# Mutating a minibinder against a Bacteriovoracales receiver domain

A surface that mixes leucines and isoleucines with amides and lysines poses two problems at once: a binder must cover the nonpolar side chains and still leave the polar groups with partners or water. The largely helical site considered here, on a response regulator receiver domain protein from Bacteriovoracales, was such a surface. All structures and outcomes below were computed predictions of the interface, not measurements.

Target sequence: MSENKRPNILVIDDSSDMLDLMNHYLTKGEIGEYQLFSNEYHALNYLVKEKVDLVIIDVFLDSITGFQVGKILRNLLQVNVPIIYISSHNNCLKEFYQQDQRNSYFMNKPFDQNTFLGVVKNMMDPKAA

Starting binder, 90 residues: MSEAEIVLEHVLEAYKEGKLPTKEDFIAKAKEEGMEEFAEAVEVFSDEQDLGLGELFLEFKDDPKVLVNLLKLVYERGKVLMKEKKKANQ

Predicted complex (target, then binder):
């Protein structure tokens, strides 16, 4: 009766170079399907209507921060899937510890393919909860 | 001007008077303007979602462009929730 579904991963980063890099890593990892957004409101509108299995958010975005996107996801949209926050700034780790950290992880830039895919797979693994 | 922008502009007047906008403020304004679908979408939100919206409005109180985008998300989310409730009731 039920059909097997491939994981659907949503990525938000306003840097085209970072989106290209993560697209390359996700393609190489054969993880599933992925949706790449450079605009946080487009990504949020997708999440209103569509289900995903993981959200990857750059902390620094154009209009609001990635942590603020996470608050909207959890509190307004009630999306409770894993979130990976990424940033190149050490100060963001302190802010991450001040967030609701349920089912969330923080990853520093830069990262290589193995590190990125390892974190992605671990966050989607039900046993790792 | 979008429905969200019209409702937000009116409700922010209440905010300038030292009141936090509530779900009821948005519903009342939407009904006054004949925006019945928007009002219905907001009415379906749970108490937890209403509280979450209030906290987000406080955080972005000085950024009306962000608040407009939030209200647009509220409207779209409410429409999805309305459809889900109709399916559950058959």
């Amino acid at each position: 009766m039920s059909e097997n579904k491939r994981p659907n991963i949503l990525v938000i980063d306003d840097s085209s170079d970072m989106l290209d890099l993560m697209n390359h890593y996700l393609t190489k990892g054969e993880i599933g399907e992925y949706q790449l957004f450079s605009n946080e409101y487009h990504a949020l509108n997708y999440l209103v209507k569509e289900k995903v299995d993981l959200v990857i958010i750059d902390v620094f975005l154009d209009s609001i921060t990635g942590f603020q996107v996470g608050k909207i996801l959890r509190n307004l949209l009630q999306v409770n899937v894993p979130i990976i926050y990424i940033s190149s700034h050490n100060n963001c780790l302190k802010e991450f510890y001040q967030q609701d950290q349920r089912n969330s992880y923080f990853m520093n830039k830069p990262f290589d393919q193995n590190t990125f895919l390892g974190v992605v797979k671990n966050m989607m693994d039900p046993k790792a909860a | 001007m979008s429905e969200a922008e019209i409702v937000l502009e009116h409700v922010l007047e209440a905010y300038k008077e030292g009141k936090l906008p509530t779900k009821e403020d948005f519903i009342a304004k939407a009904k006054e303007e004949g925006m019945e679908e928007f009002a219905e979408a907001v009415e379906v939100f749970s108490d937890e979602q209403d509280l979450g919206l209030g906290e987000l409005f406080l955080e972005f109180k000085d950024d009306p462009k962000v608040l407009v985008n939030l209200l647009k998300l509220v409207y779209e989310r409410g429409k999805v929730l309305m459809k889900e409730k109709k399916k559950a009731n058959q």

Each mutant was made from, and compared with, the current lead, initially the starting binder. Mutations always refer to the binder.

## G52L and L73G

Following G52L and L73G, the complex showed greatly impaired predicted binding. Binder G52 had grazed target N75, while L73 had rested against target L44 and N45. The mutant could not be placed reliably on the target, so neither crowding by the new leucine nor packing lost with the glycine could be established.

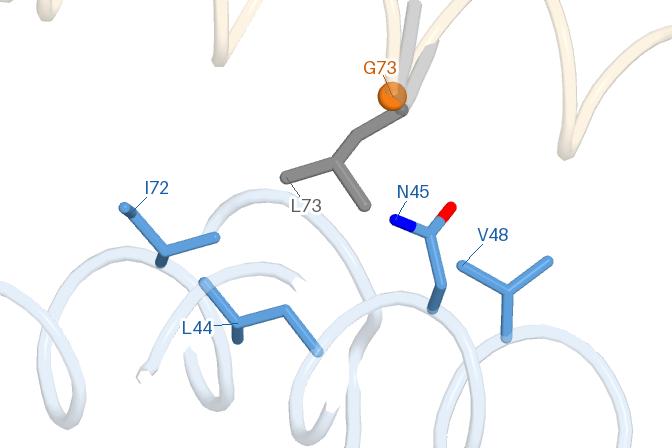
L73G overlaid on the earlier pose near target L44, N45, V48 and I72, with the old side chain gray, the new orange and target residues blue. Here and below, any dashes link polar atoms that lie close in one sampled model; a bond that most other predictions lack is treated as absent in the text.

## N69F and L70F

Together, N69F and L70F weakened the predicted interaction. Binder position 69 still met target Y41, whereas position 70 shifted from target I72 to L76. The rings may have fitted less well, although their effects were not separable.

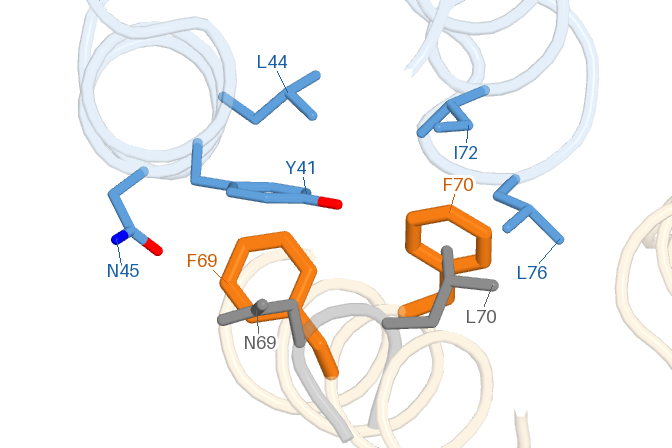
N69F and L70F beside target Y41, L44, N45, I72 and L76.

## F45V

With F45V, the binder's modelled hold was essentially unchanged, and the mutation was not kept. This loop residue exchanged packing against target L76 for a backbone hydrogen bond to target Q78. Binder L53 reached L76 instead, perhaps compensating for the missing ring.

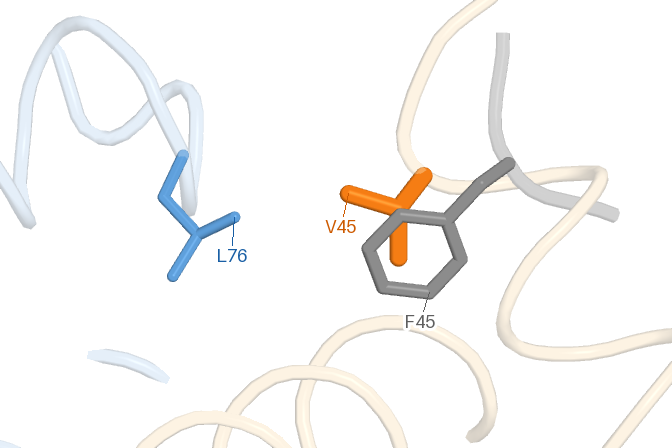
F45V beside target L76.

## S46P

Computationally, the S46P mutant bound less favorably than the current lead. The loop serine had only brushed target Q78, and proline made no lasting contact. Proline lacks a hydroxyl and restricts the backbone, either of which might have mattered.

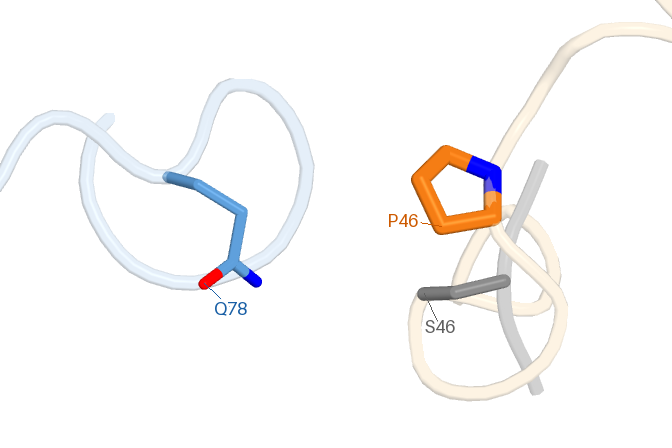
S46P near target Q78.

## F60I

The binding prediction for F60I was a loss. The phenylalanine on binder helix 4 had lain against target I64 and Q68, but isoleucine scarcely reached Q68. The shorter, branched side chain apparently could not span both residues.

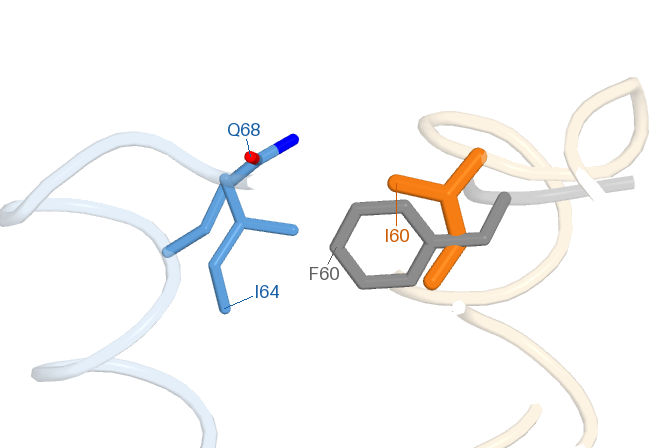
F60I with target I64 and Q68.

## E59D and N69V

After E59D and N69V, predicted binding was impaired. Aspartate preserved the salt bridge to target K71 but lost glutamate's hydrogen bond and packing with target Q68, plausibly because it is one methylene shorter. Binder V69 still met target Y41, though it may have shared in the loss.

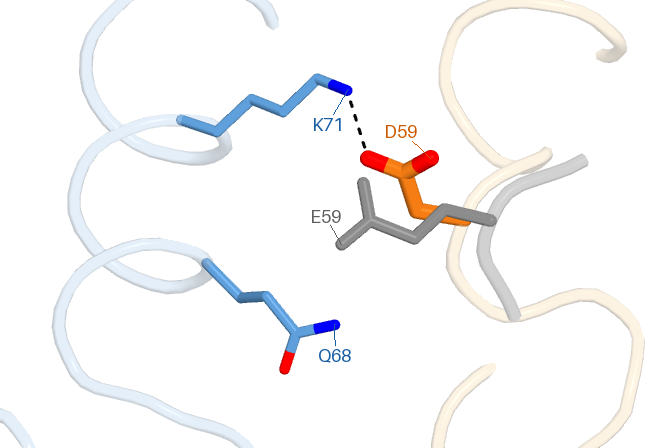
E59D with target Q68 and K71.

## F45W

F45W left the predicted interaction much as it was and was not retained. Tryptophan maintained the packing against target L76 and added a hydrogen bond to its backbone, so an extra bond did not guarantee a gain.

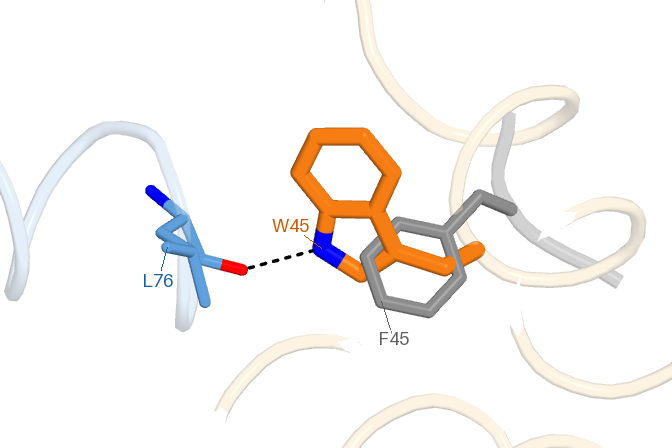
F45W beside target L76.

## H10F and G52A

With H10F and G52A, the modelled hold tightened, and this mutant became the current lead. Where glycine had skimmed target N75, alanine packed against N75 and L76. Binder L53 also met target L76, binder E76 met target K49, and binder R77 hydrogen-bonded to the target Q78 backbone.

Alanine adds a methyl group and favors helices more than glycine does, making it the likelier contributor, since position 10 had no persistent target contact before or after. Neither mutation was tested alone, however.

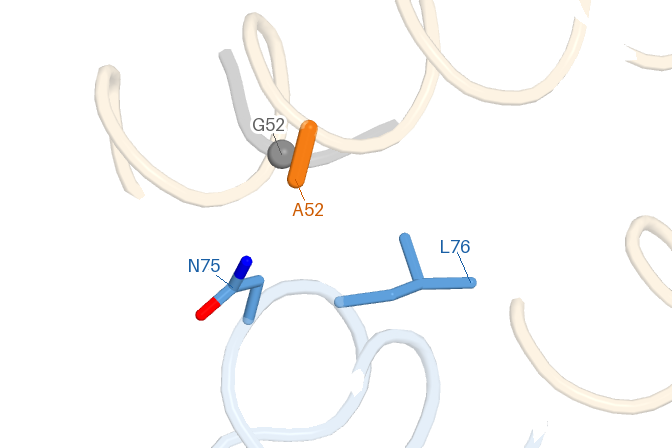
G52A beside target N75 and L76.

## L70Y

The L70Y mutant was computed to bind far less favorably than the current lead. Tyrosine still touched target I72, but the salt bridges from binder E59 to target K71 and from binder E76 to target K49 disappeared. A bulky, hydroxyl-bearing ring among aliphatic residues may have shifted the surrounding interface.

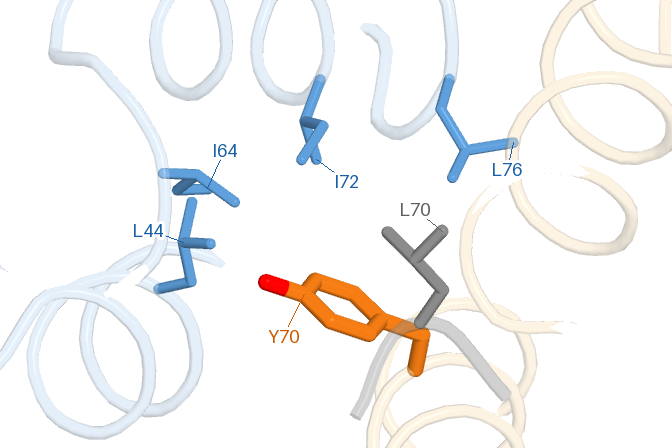
L70Y among target L44, I64, I72 and L76.

## L70F

For L70F alone, the prediction was a loss in binding. The ring kept leucine's contact with target I72 and added Y41, but binder E76 lost its packing against target K49, and binder R77 its bond to target Q78. With both aromatics faring poorly, bulk seemed the shared problem, possibly aggravated by tyrosine's hydroxyl.

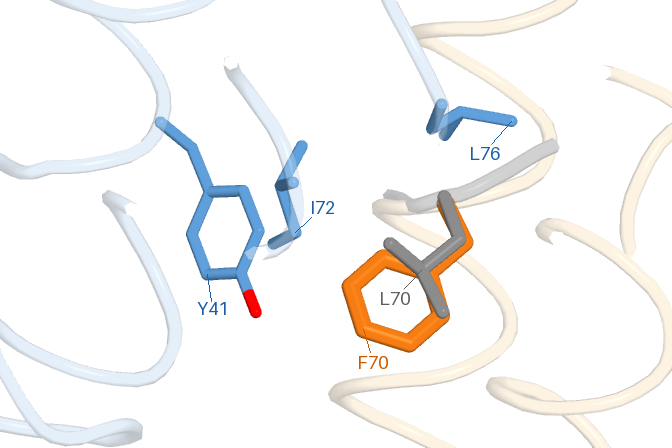
L70F with target Y41, I72 and L76.

## L56Q and L73F

Following L56Q and L73F, predicted binding fell sharply. Binder L56 had covered target I72 and L76, whereas glutamine only grazed target K71 and I72. Binder F73 spread beyond target L44 and N45 to Y41, V48 and L77, while binder R77 lost contact with V48 and Q78. Lost nonpolar cover, crowding by the ring, or both could have been responsible.

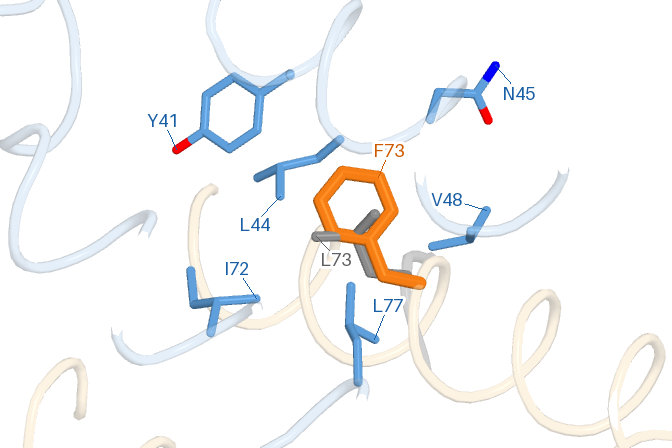
L73F among target Y41, L44, N45, V48, I72 and L77.

## E17K and L56D

The pair E17K and L56D greatly weakened the modelled interaction. Position 17 made no stable target contact in either form. Aspartate stayed against target L76 but left I72, and both the hydrogen bond of binder Q49 and the salt bridge of binder E76 were lost. The cost of placing a charge against nonpolar residues was a likely cause, though not an isolated one.

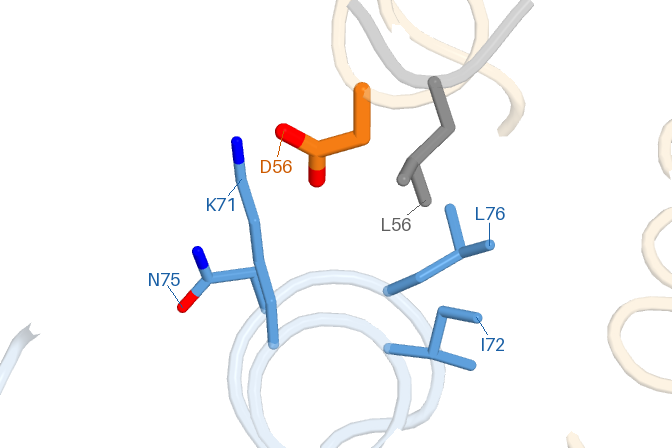
L56D near target K71, I72, N75 and L76.

## E48D and L73I

With E48D and L73I, the predicted hold loosened. Position 48 remained marginal, brushing target N75 instead of Q78. Isoleucine retained target L44 and N45 and added L77, yet binder E76 and R77 each lost a contact. Branching close to the backbone may have disturbed helix 5, but E48D could not be excluded.

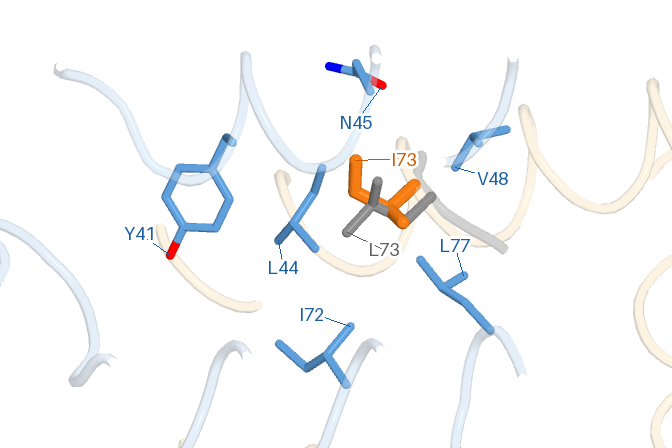
L73I among target Y41, L44, N45, V48, I72 and L77.

## Q49F and V80M

Computationally, the binder carrying Q49F and V80M bound less well than the current lead. Phenylalanine lay against target L76 but could not replace glutamine's hydrogen bond to that backbone. Position 80 went from grazing target V48 to packing against target K49, whose salt bridge with binder E76 vanished. Either polar loss might have outweighed the new contacts made by binder F45 and S46.

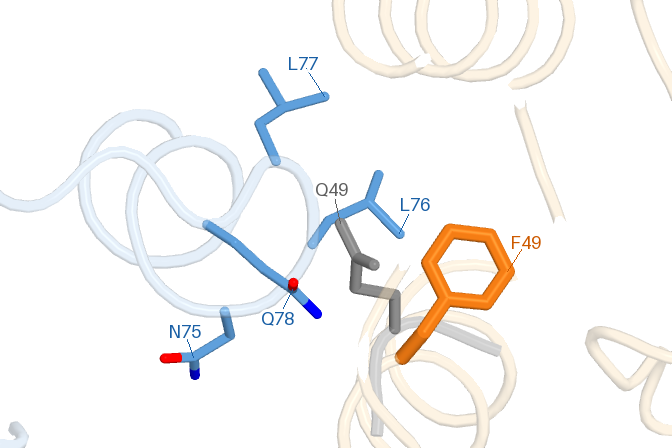
Q49F beside target N75, L76, L77 and Q78.

## F45S

The expected effect of F45S on binding was a loss. Serine gave up the packing against target L76, and binder R77 lost its packing with target L77 and its bond to Q78. Since valine and tryptophan had been tolerated in the starting binder, nonpolar character seemed more important here than size.

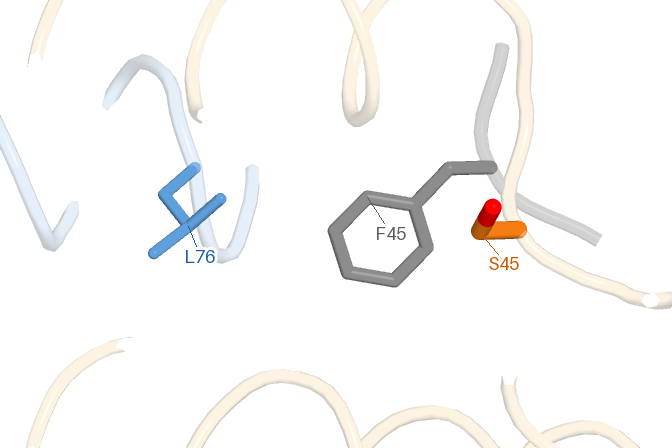
F45S near target L76.

## V68E

Following V68E, the complex showed improved predicted binding, and the mutation joined H10F and G52A in the current lead. Neither valine nor glutamate contacted the target consistently. Binder S46 gained a hydrogen bond to target Q78, but the contacts did not explain how a change on helix 5 helped.

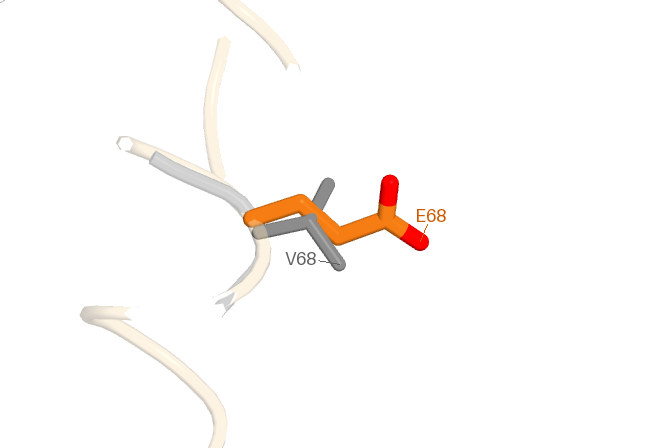
V68E, with no target residue close enough to draw.

## R77Y

R77Y made little difference to the predicted interaction and was not carried forward. Tyrosine preserved arginine's packing against target V48 and L77 and its bond to the L77 backbone, but not the bond to Q78. Binder L53, L70 and V74 lost contacts, while L73 gained target V48. Positive charge thus appeared dispensable here.

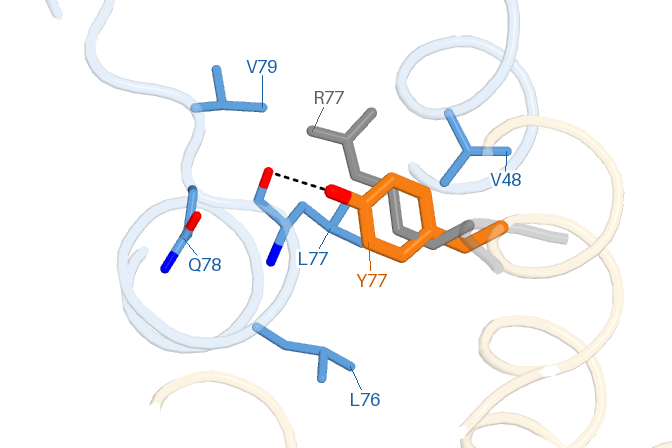
R77Y with target V48, L76, L77, Q78 and V79.

## E48K and L73K

With E48K and L73K, the computed hold slackened. Position 48 stayed at the fringe of target N75 and Q78. Binder K73 kept leucine's contacts, hydrogen-bonded to target N45 and reached target V48, which binder R77 and V80 ceased to cover. Displaced neighbors, a partly buried charge or the charge reversal at 48 could each have contributed.

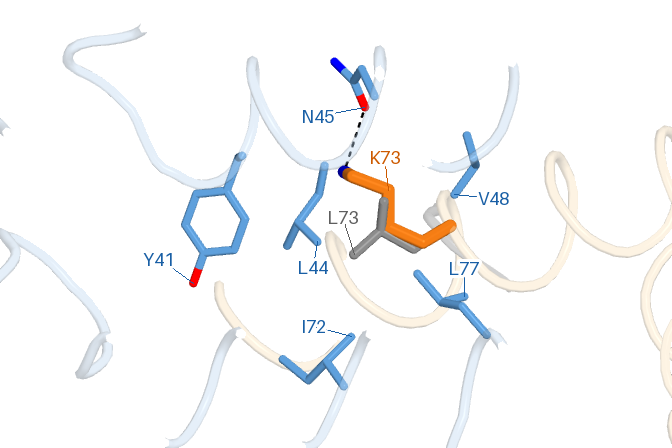
L73K among target Y41, L44, N45, V48, I72 and L77.

## Q49H

The Q49H mutant was predicted to bind far less favorably than the current lead. Histidine remained against target Q78 but lost the hydrogen bond to the target L76 backbone, and binder R77 lost its bond to Q78. The rigid ring probably could not place a donor where glutamine's flexible amide had.

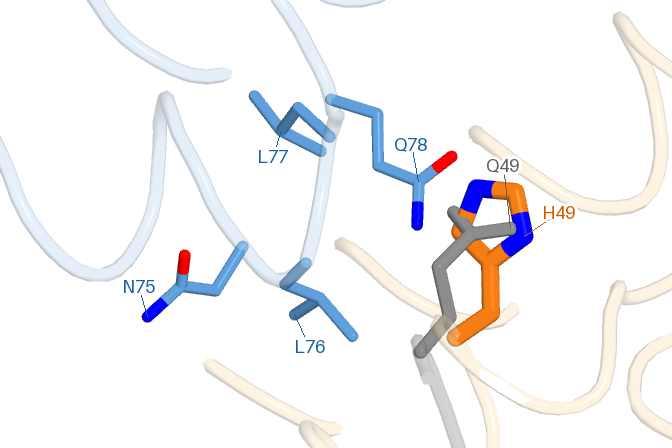
Q49H beside target N75, L76, L77 and Q78.

## H10F, G52A and V68E combined

The best design overall carried H10F, G52A and V68E. It was predicted to bind far better than the starting binder, and its interface was modelled with confidence.

Final sequence: MSEAEIVLEFVLEAYKEGKLPTKEDFIAKAKEEGMEEFAEAVEVFSDEQDLALGELFLEFKDDPKVLENLLKLVYERGKVLMKEKKKANQ

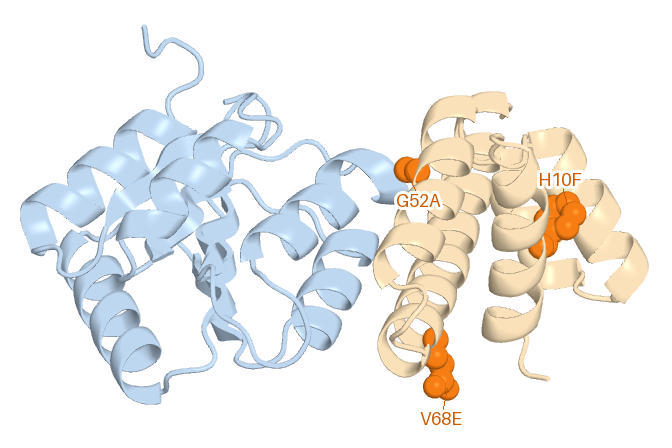
The final complex, with the target pale blue, the binder pale orange and the mutated side chains as orange spheres.

The predictions favored a nonpolar center on binder helices 4 and 5, with L53, L56, L70 and V74 covering target I72 and L76, and a small alanine at 52 beside target N75. On the flanks, they favored the binder's F60 ring over target I64 and Q68, and its L73 against target L44 and N45. The preferred polar groups had reach: binder Q49 to the target L76 backbone, binder E59 to target Q68 and K71, and binder E76 to target K49. Binder position 77 accepted arginine or tyrosine against target V48 and L77, and position 45 accepted nonpolar residues of varied size. Glutamate at 68 helped without direct contact.

The predictions disfavored aromatics at binder position 70, histidine at 49, isoleucine at 60, serine at 45 and proline at 46. Polar residues at 56, aspartate at 59, phenylalanine at 49 and every replacement tried for L73 also fared poorly, although only in paired mutations. Overall, they favored modest additions that preserved both the aliphatic packing and the polar contacts around it.